Substitutions in a minibinder against large ribosomal subunit protein uL13

Target, large ribosomal subunit protein uL13: MKTFVAKPAEVKRDWFVVDAEGKTLGRLATEIALRLRGKHKAEYTPHVDTGDYIIVINAEKITVTGNKAKGKIYYHHTGFIGGIKAISFEDLIKRAPERVIEKAVKGMLPRGPLGRAMYRKLKVYAGTEHQHSAQQPQVLDI

Starting binder: GEEEELKRQIRFNERVLAVKRRRKAELGRMMRENAGRASRRRREELMDEFAETAEQILKVEITKSGLEEELRRVQQ

Co-folded model of the target and the binder:
Amino acid sequence: MKTFVAKPAEVKRDWFVVDAEGKTLGRLATEIALRLRGKHKAEYTPHVDTGDYIIVINAEKITVTGNKAKGKIYYHHTGFIGGIKAISFEDLIKRAPERVIEKAVKGMLPRGPLGRAMYRKLKVYAGTEHQHSAQQPQVLDI
Amino acid sequence: GEEEELKRQIRFNERVLAVKRRRKAELGRMMRENAGRASRRRREELMDEFAETAEQILKVEITKSGLEEELRRVQQ
Repeated sequence: MKTFVAKPAEVKRDWFVVDAEGKTLGRLATEIALRLRGKHKAEYTPHVDTGDYIIVINAEKITVTGNKAKGKIYYHHTGFIGGIKAISFEDLIKRAPERVIEKAVKGMLPRGPLGRAMYRKLKVYAGTEHQHSAQQPQVLDI
Repeated sequence: GEEEELKRQIRFNERVLAVKRRRKAELGRMMRENAGRASRRRREELMDEFAETAEQILKVEITKSGLEEELRRVQQ
């Protein structure tokens, strides 16, 4: 019986691109979280970040299901000292669909440094273009 | 199939919620135990983590609710 324990410096990480068009937020965010955590395969180690980089394009075209979710209020920092604003879910998805996906995924990641490392591997773009062509990301059909 | 995939995703979100709800309860206990005894900085750190955890629970609940609605549609 073999036990695999991944070491951080030895983890190979792939880059994937996912098109949000035609996808629902719940399904997309859940799959992204699973892949960032590396939990989609049995060989991954829970205390080590074994996940891949995930690029999301067309975030502006994401579909949201669940009628009650649309009325929920989000709080976000504006980047200024003391800047916290309340914004409705519907308004947030119109103004910053990237943030809707980012926050949904962030809520599914572990707290602390491990979760922050996983979160940094998520790159979300509102439209069709991204900044990671050099990494030659593979298309992920989810 | 699609039904099984949705059930898997819902179970994952349920596990996430269980972990976060447990942490929120733990933070609540720590805040009560440290009221008036801990430094101001420590009390503020606990309050910040509690609020963040509660917000994350809300977001995961929203995601799970959407998945549950999709599952109901598939089962009809």

The binder has 76 residues and lays two helices across the target. The site includes a helical stretch of the target from Gly26 to Arg37, a second around Gly107 and Met108, and loop residues such as Thr24 and Thr65. All structures and binding outcomes described here are computed, not measured.

The first candidate changes binder Phe12 to His. In the first helix, Phe12 rests against target Thr30, Ala33, Leu34, Arg37 and Met108. The substitution yields a predicted looser binder than the starting design. No reliable binding arrangement emerges; the smaller, more polar ring probably suits this largely nonpolar patch less well.

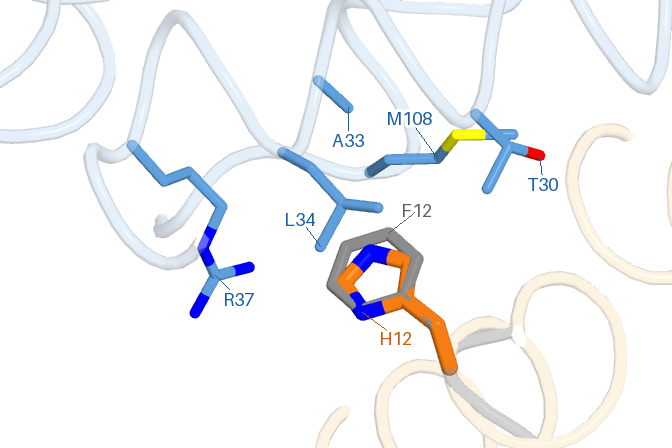
Binder Phe12 (gray) to His (orange), with target Thr30, Ala33, Leu34, Arg37 and Met108 (blue). These views use one predicted model apiece and draw its polar contacts as dashes; the text goes by what most predictions agree on, which may be fewer bonds.

Binder Asn13 to Gln lengthens a side chain that hydrogen bonds to target Thr30. In this variant, predicted recognition of the target is poorer than in the running best. Its placement is uncertain, but the extra methylene may carry the amide past its partner.

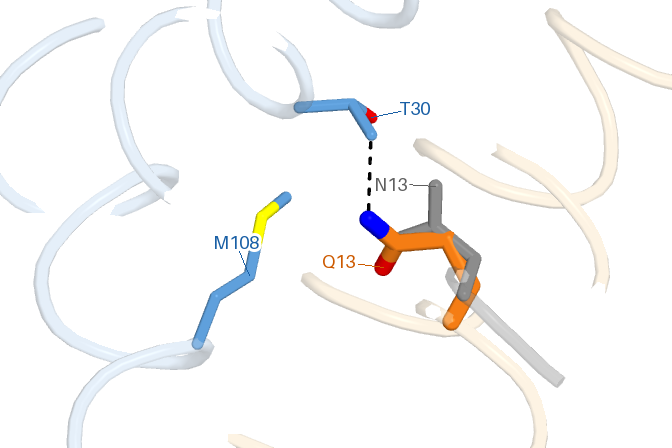
Binder Asn13 to Gln, with target Thr30 and Met108.

Binder Phe12 to Tyr adds a hydroxyl to the ring lying against target Leu34, Met108 and their neighbors. For predicted binding, the substitution is harmful. The complex cannot be modelled with confidence. Together with the His result, this suggests that the patch prefers a ring without polar atoms.

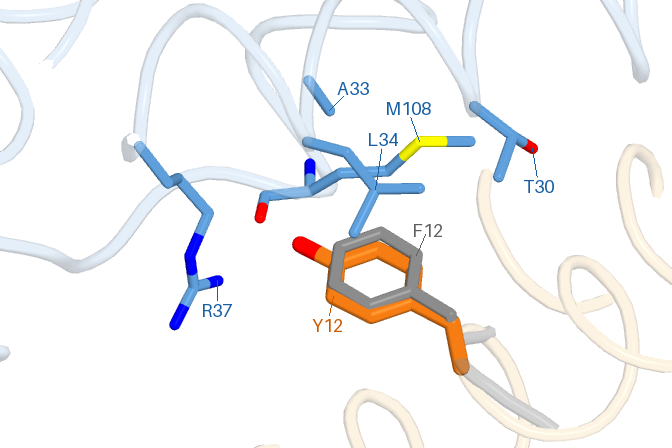
Binder Phe12 to Tyr, with target Thr30, Ala33, Leu34, Arg37 and Met108.

The next candidate combines binder Leu6 to Ser and Glu55 to Leu. Leu6 lies against target Arg27, while Glu55, in the second helix, grazes target Tyr75. With both substitutions, the binder is expected to bind worse. No dependable contacts emerge. Serine may cover Arg27 less well, although the two effects cannot be separated.

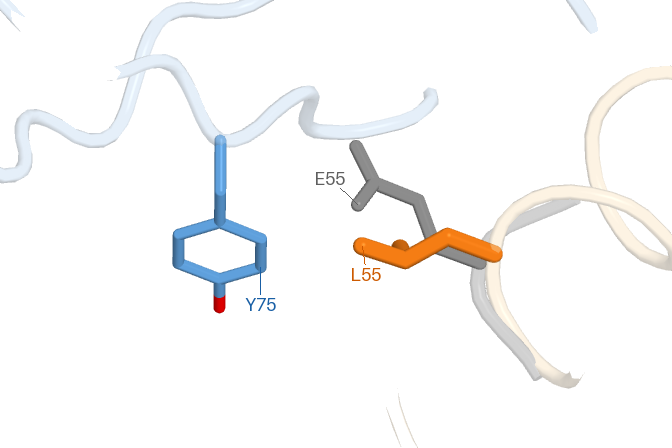
Binder Glu55 to Leu, with target Tyr75.

Binder Thr63 to Met is paired with Glu70 to Gln. Thr63 sits against target Gly26 and Met108; Glu70 hydrogen bonds to target Thr24 and Thr65 and forms a salt bridge with Arg27. The pair is predicted to make the binder looser than the running best. Its position is unresolved, and either crowding by methionine or loss of the negative charge could be responsible.

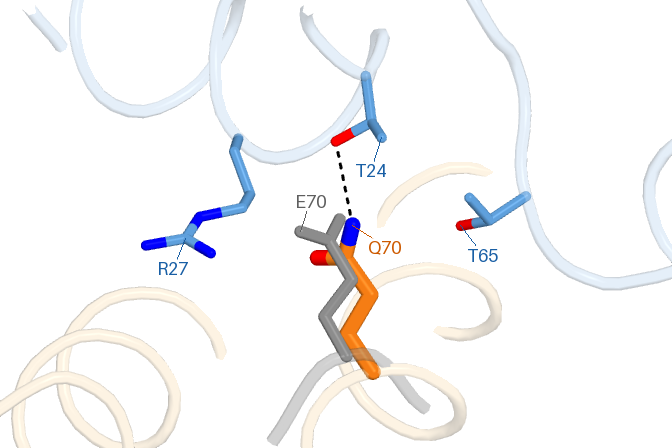
Binder Glu70 to Gln, with target Thr24, Arg27 and Thr65.

Binder Glu55 to Met and Gly66 to Leu alter one residue that brushes target Tyr75 and another whose backbone hydrogen bonds to target Thr65. Together they yield a predicted looser binder. No convincing complex forms in the model. A side chain at binder position 66 might obstruct the close approach to the target loop, though Glu55 may also matter.

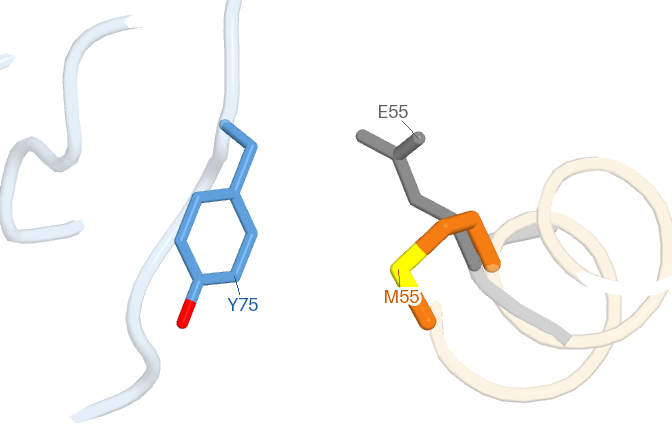
Binder Glu55 to Met, with target Tyr75.

Binder Leu58 to Ser replaces a second-helix residue in marginal contact with target Lys72. In this variant, predicted recognition is improved, and it becomes the running best. Ser58 only skims target Lys72 and Ile73, while binder Gln9 gains a hydrogen bond to target Glu31. A small polar residue may suit this edge of the interface, but the local contacts do not clearly explain the gain.

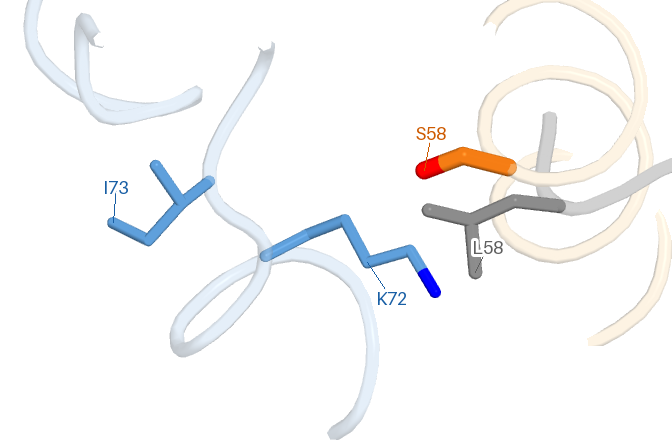
Binder Leu58 to Ser, with target Lys72 and Ile73.

With Ser58 retained, binder Val16 to Ile is combined with Glu69 to Met. Val16 touches target Met108, and Glu69 lies against target Gly66 and hydrogen bonds to its backbone. For predicted binding, the pair is essentially inconsequential, and it is not carried forward. Both new side chains keep their packing partners; the hydrogen bond disappears, and binder Glu49 gains packing against target Arg111. The substitutions may each be tolerated or may offset one another.

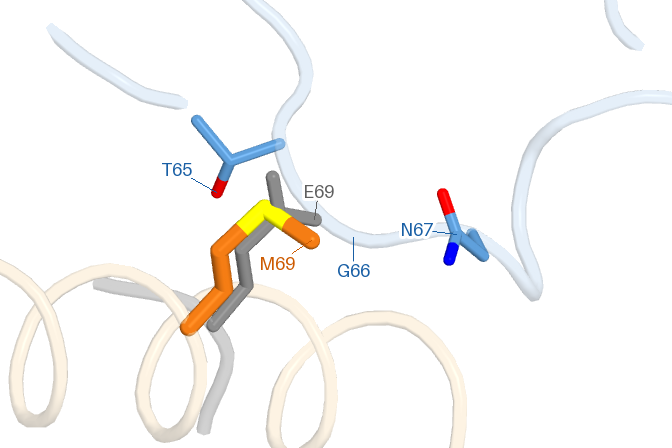
Binder Glu69 to Met, with target Thr65, Gly66 and Asn67.

Another candidate joins binder Ala51 to Glu with Glu70 to Gln. Ala51 has no consistent target contact, whereas Glu70 hydrogen bonds to target Thr24 and Thr65 and rests against Arg27. If both substitutions are made, the binder is expected to bind far worse. It cannot be placed reliably. Gln70 now appears in two unfavorable pairs, which suggests, without isolating the effect, that a carboxylate is preferred beside target Arg27.

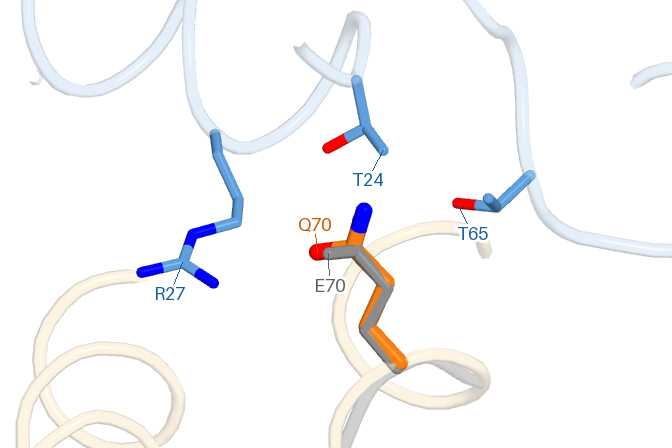
Binder Glu70 to Gln, with target Thr24, Arg27 and Thr65.

Binder Leu67 to Glu changes a second-helix residue that covers target Gly26 and Arg27. The substitution is predicted to make the binder far looser than the running best. No trustworthy arrangement results. Despite the nearby arginine, this position probably needs nonpolar packing, and burying a carboxylate is costly.

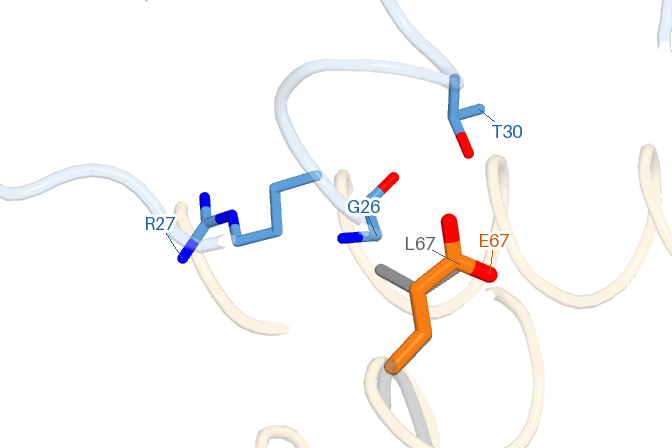
Binder Leu67 to Glu, with target Gly26, Arg27 and Thr30.

Binder Glu52 to Phe and Glu55 to Ala come next. Glu52 lightly contacts target Lys106, and Glu55 grazes target Tyr75 and His76. Applied together, they yield a far looser binder in the prediction. The bound geometry is uncertain, and such faint contacts do not explain so large an effect. Removing two acids may reduce attraction to a lysine-rich part of the target.

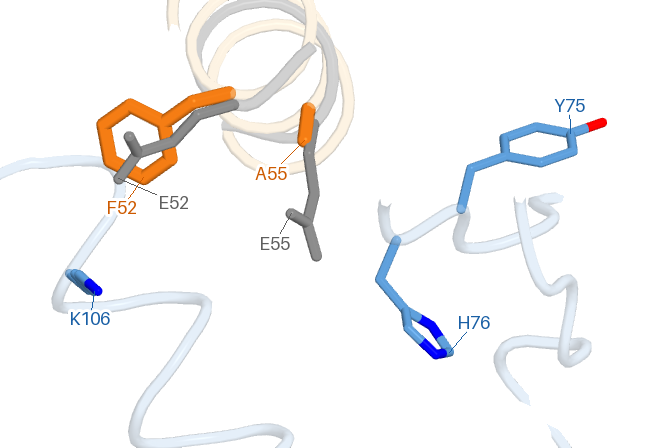
Binder Glu52 to Phe and Glu55 to Ala, with target Tyr75, His76 and Lys106.

Binder Leu6 to Trp enlarges a side chain that lies against target Arg27. In this variant, predicted recognition is far poorer than in the running best. The model settles on no reliable complex, possibly because the rigid indole cannot fit the space that leucine occupies.

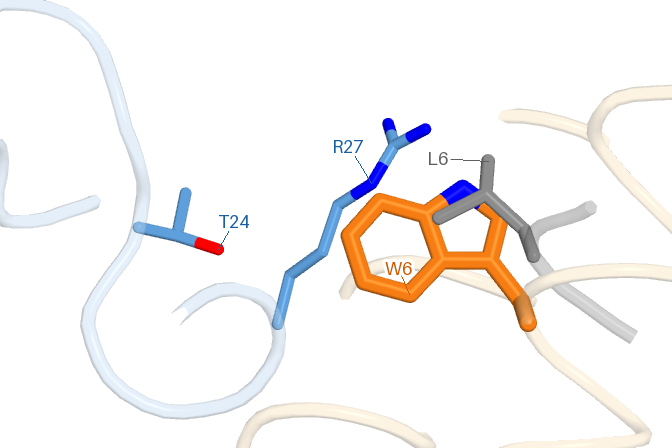
Binder Leu6 to Trp, with target Thr24 and Arg27.

Binder Leu6 to Gly, at the same contact with target Arg27, is combined with Asp48 to Glu, at a slight contact with target His77. For predicted binding, the combination is harmful. Glu48 now packs against His77, but Gly6 makes no lasting contact. Binder Glu2 loses its salt bridge to Arg27, and binder Ile62 and Glu69 lose packing against target Ala69 and Gly66, respectively. All three variants at position 6 are consistent with a preference for a medium-sized nonpolar residue, although only Trp is tested alone.

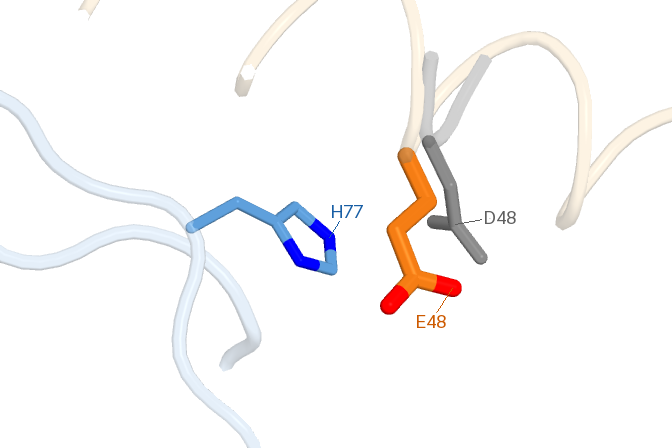
Binder Asp48 to Glu, with target His77.

Binder Gln9 to Leu replaces a first-helix residue that rests on target Arg27 and Thr30 and hydrogen bonds to Glu31 and the Arg27 backbone. With this substitution, the binder is expected to bind far better, and it becomes the running best. Leu9 gives up both hydrogen bonds and packs against all three residues, while binder Val60 loses contact with target Gly107. Leucine probably suits the aliphatic parts of these polar residues and avoids the cost of stripping water from an amide.

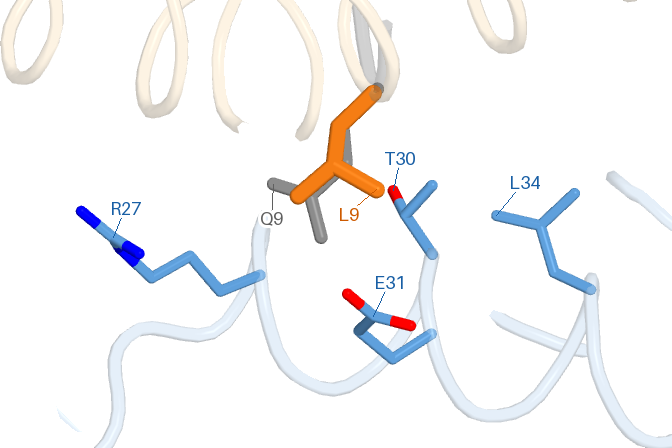
Binder Gln9 to Leu, with target Arg27, Thr30, Glu31 and Leu34.

On the design carrying Leu9 and Ser58, binder Lys59 to Phe is paired with Thr63 to Val. Lys59 lies against target Tyr74 and Lys103, and Thr63 against target Gly26 and Met108. The pair is predicted to make the binder tighter, and both substitutions enter the running best. Phe59 reaches target Tyr74, Phe89, Leu92, Val100, Lys103 and Ala104, while Val63 keeps the partners of threonine.

Elsewhere, binder Glu52 gains a salt bridge to target Lys106, and binder Arg23 and Glu55 pack against target Arg111 and Tyr74, respectively. Binder Lys20 loses its contacts with target Gly107, and binder Ser58 loses a hydrogen bond to target Lys72. Filling a hydrophobic pocket and removing a positive charge beside Lys103 plausibly help, but the contribution of valine cannot be separated.

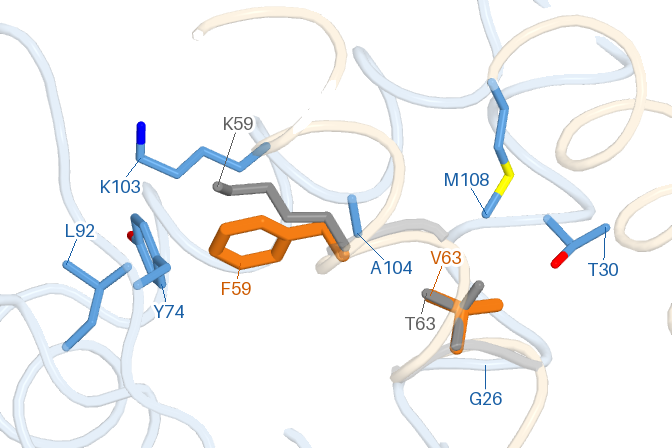
Binder Lys59 to Phe and Thr63 to Val, with target Gly26, Tyr74, Leu92, Lys103, Ala104 and Met108.

Binder Val63 to Arg changes the residue seated against target Gly26 and Met108. The substitution yields a predicted far looser binder and is not kept. No dependable complex is obtained. A long, charged side chain probably cannot fit so close to the target helix, a size limit that would also agree with the earlier pair containing Met63.

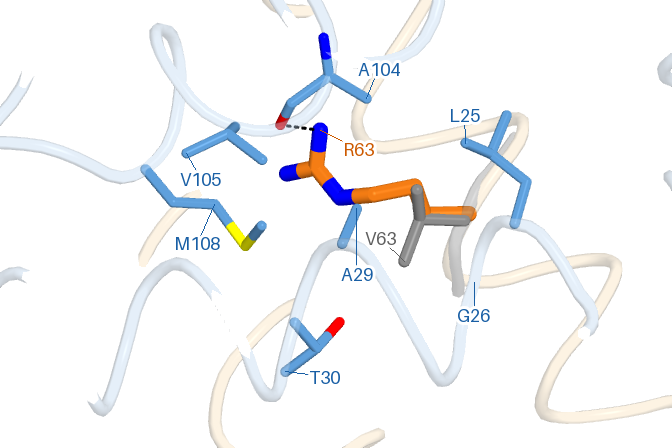
Binder Val63 to Arg, with target Leu25, Gly26, Ala29, Thr30, Ala104, Val105 and Met108.

The best design overall carries Gln9 to Leu, Leu58 to Ser, Lys59 to Phe and Thr63 to Val. Its interface is modelled with confidence, and it is predicted to bind far better than the starting design.

Final binder: GEEEELKRLIRFNERVLAVKRRRKAELGRMMRENAGRASRRRREELMDEFAETAEQISFVEIVKSGLEEELRRVQQ

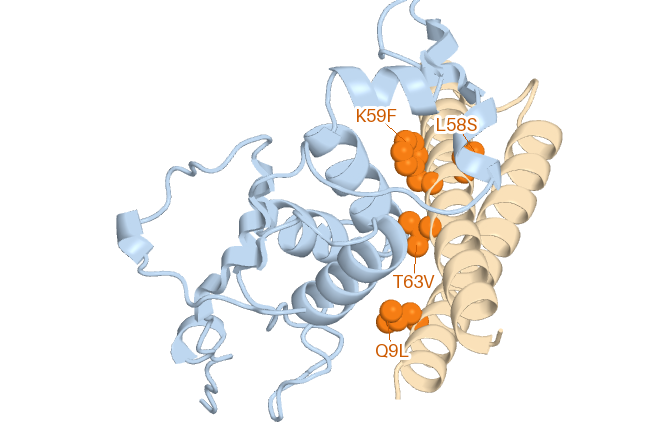
The final complex, with the target in pale blue, the binder in pale orange and the substituted side chains as orange spheres.

The predictions favor a binder with a closely fitted nonpolar core. On the first helix, this means leucines at positions 6 and 9 against target Arg27 and its neighbors, and Phe12 against target Leu34 and Met108. On the second, it means Leu67 over target Gly26 and Arg27 and, supported as a pair, Phe59 in the pocket by target Tyr74 and Phe89 with a compact Val63 beside target Met108.

Around that core, the predictions favor a short amide at binder position 13 for target Thr30 and serine at binder position 58. Less directly, they support keeping binder Glu70 near target Arg27, and binder Glu52 and Glu55 near target Lys106 and Lys103. They disfavor polar rings at binder position 12, charged residues in place of Val63 or Leu67, and a bulky or, less certainly, very small residue at position 6.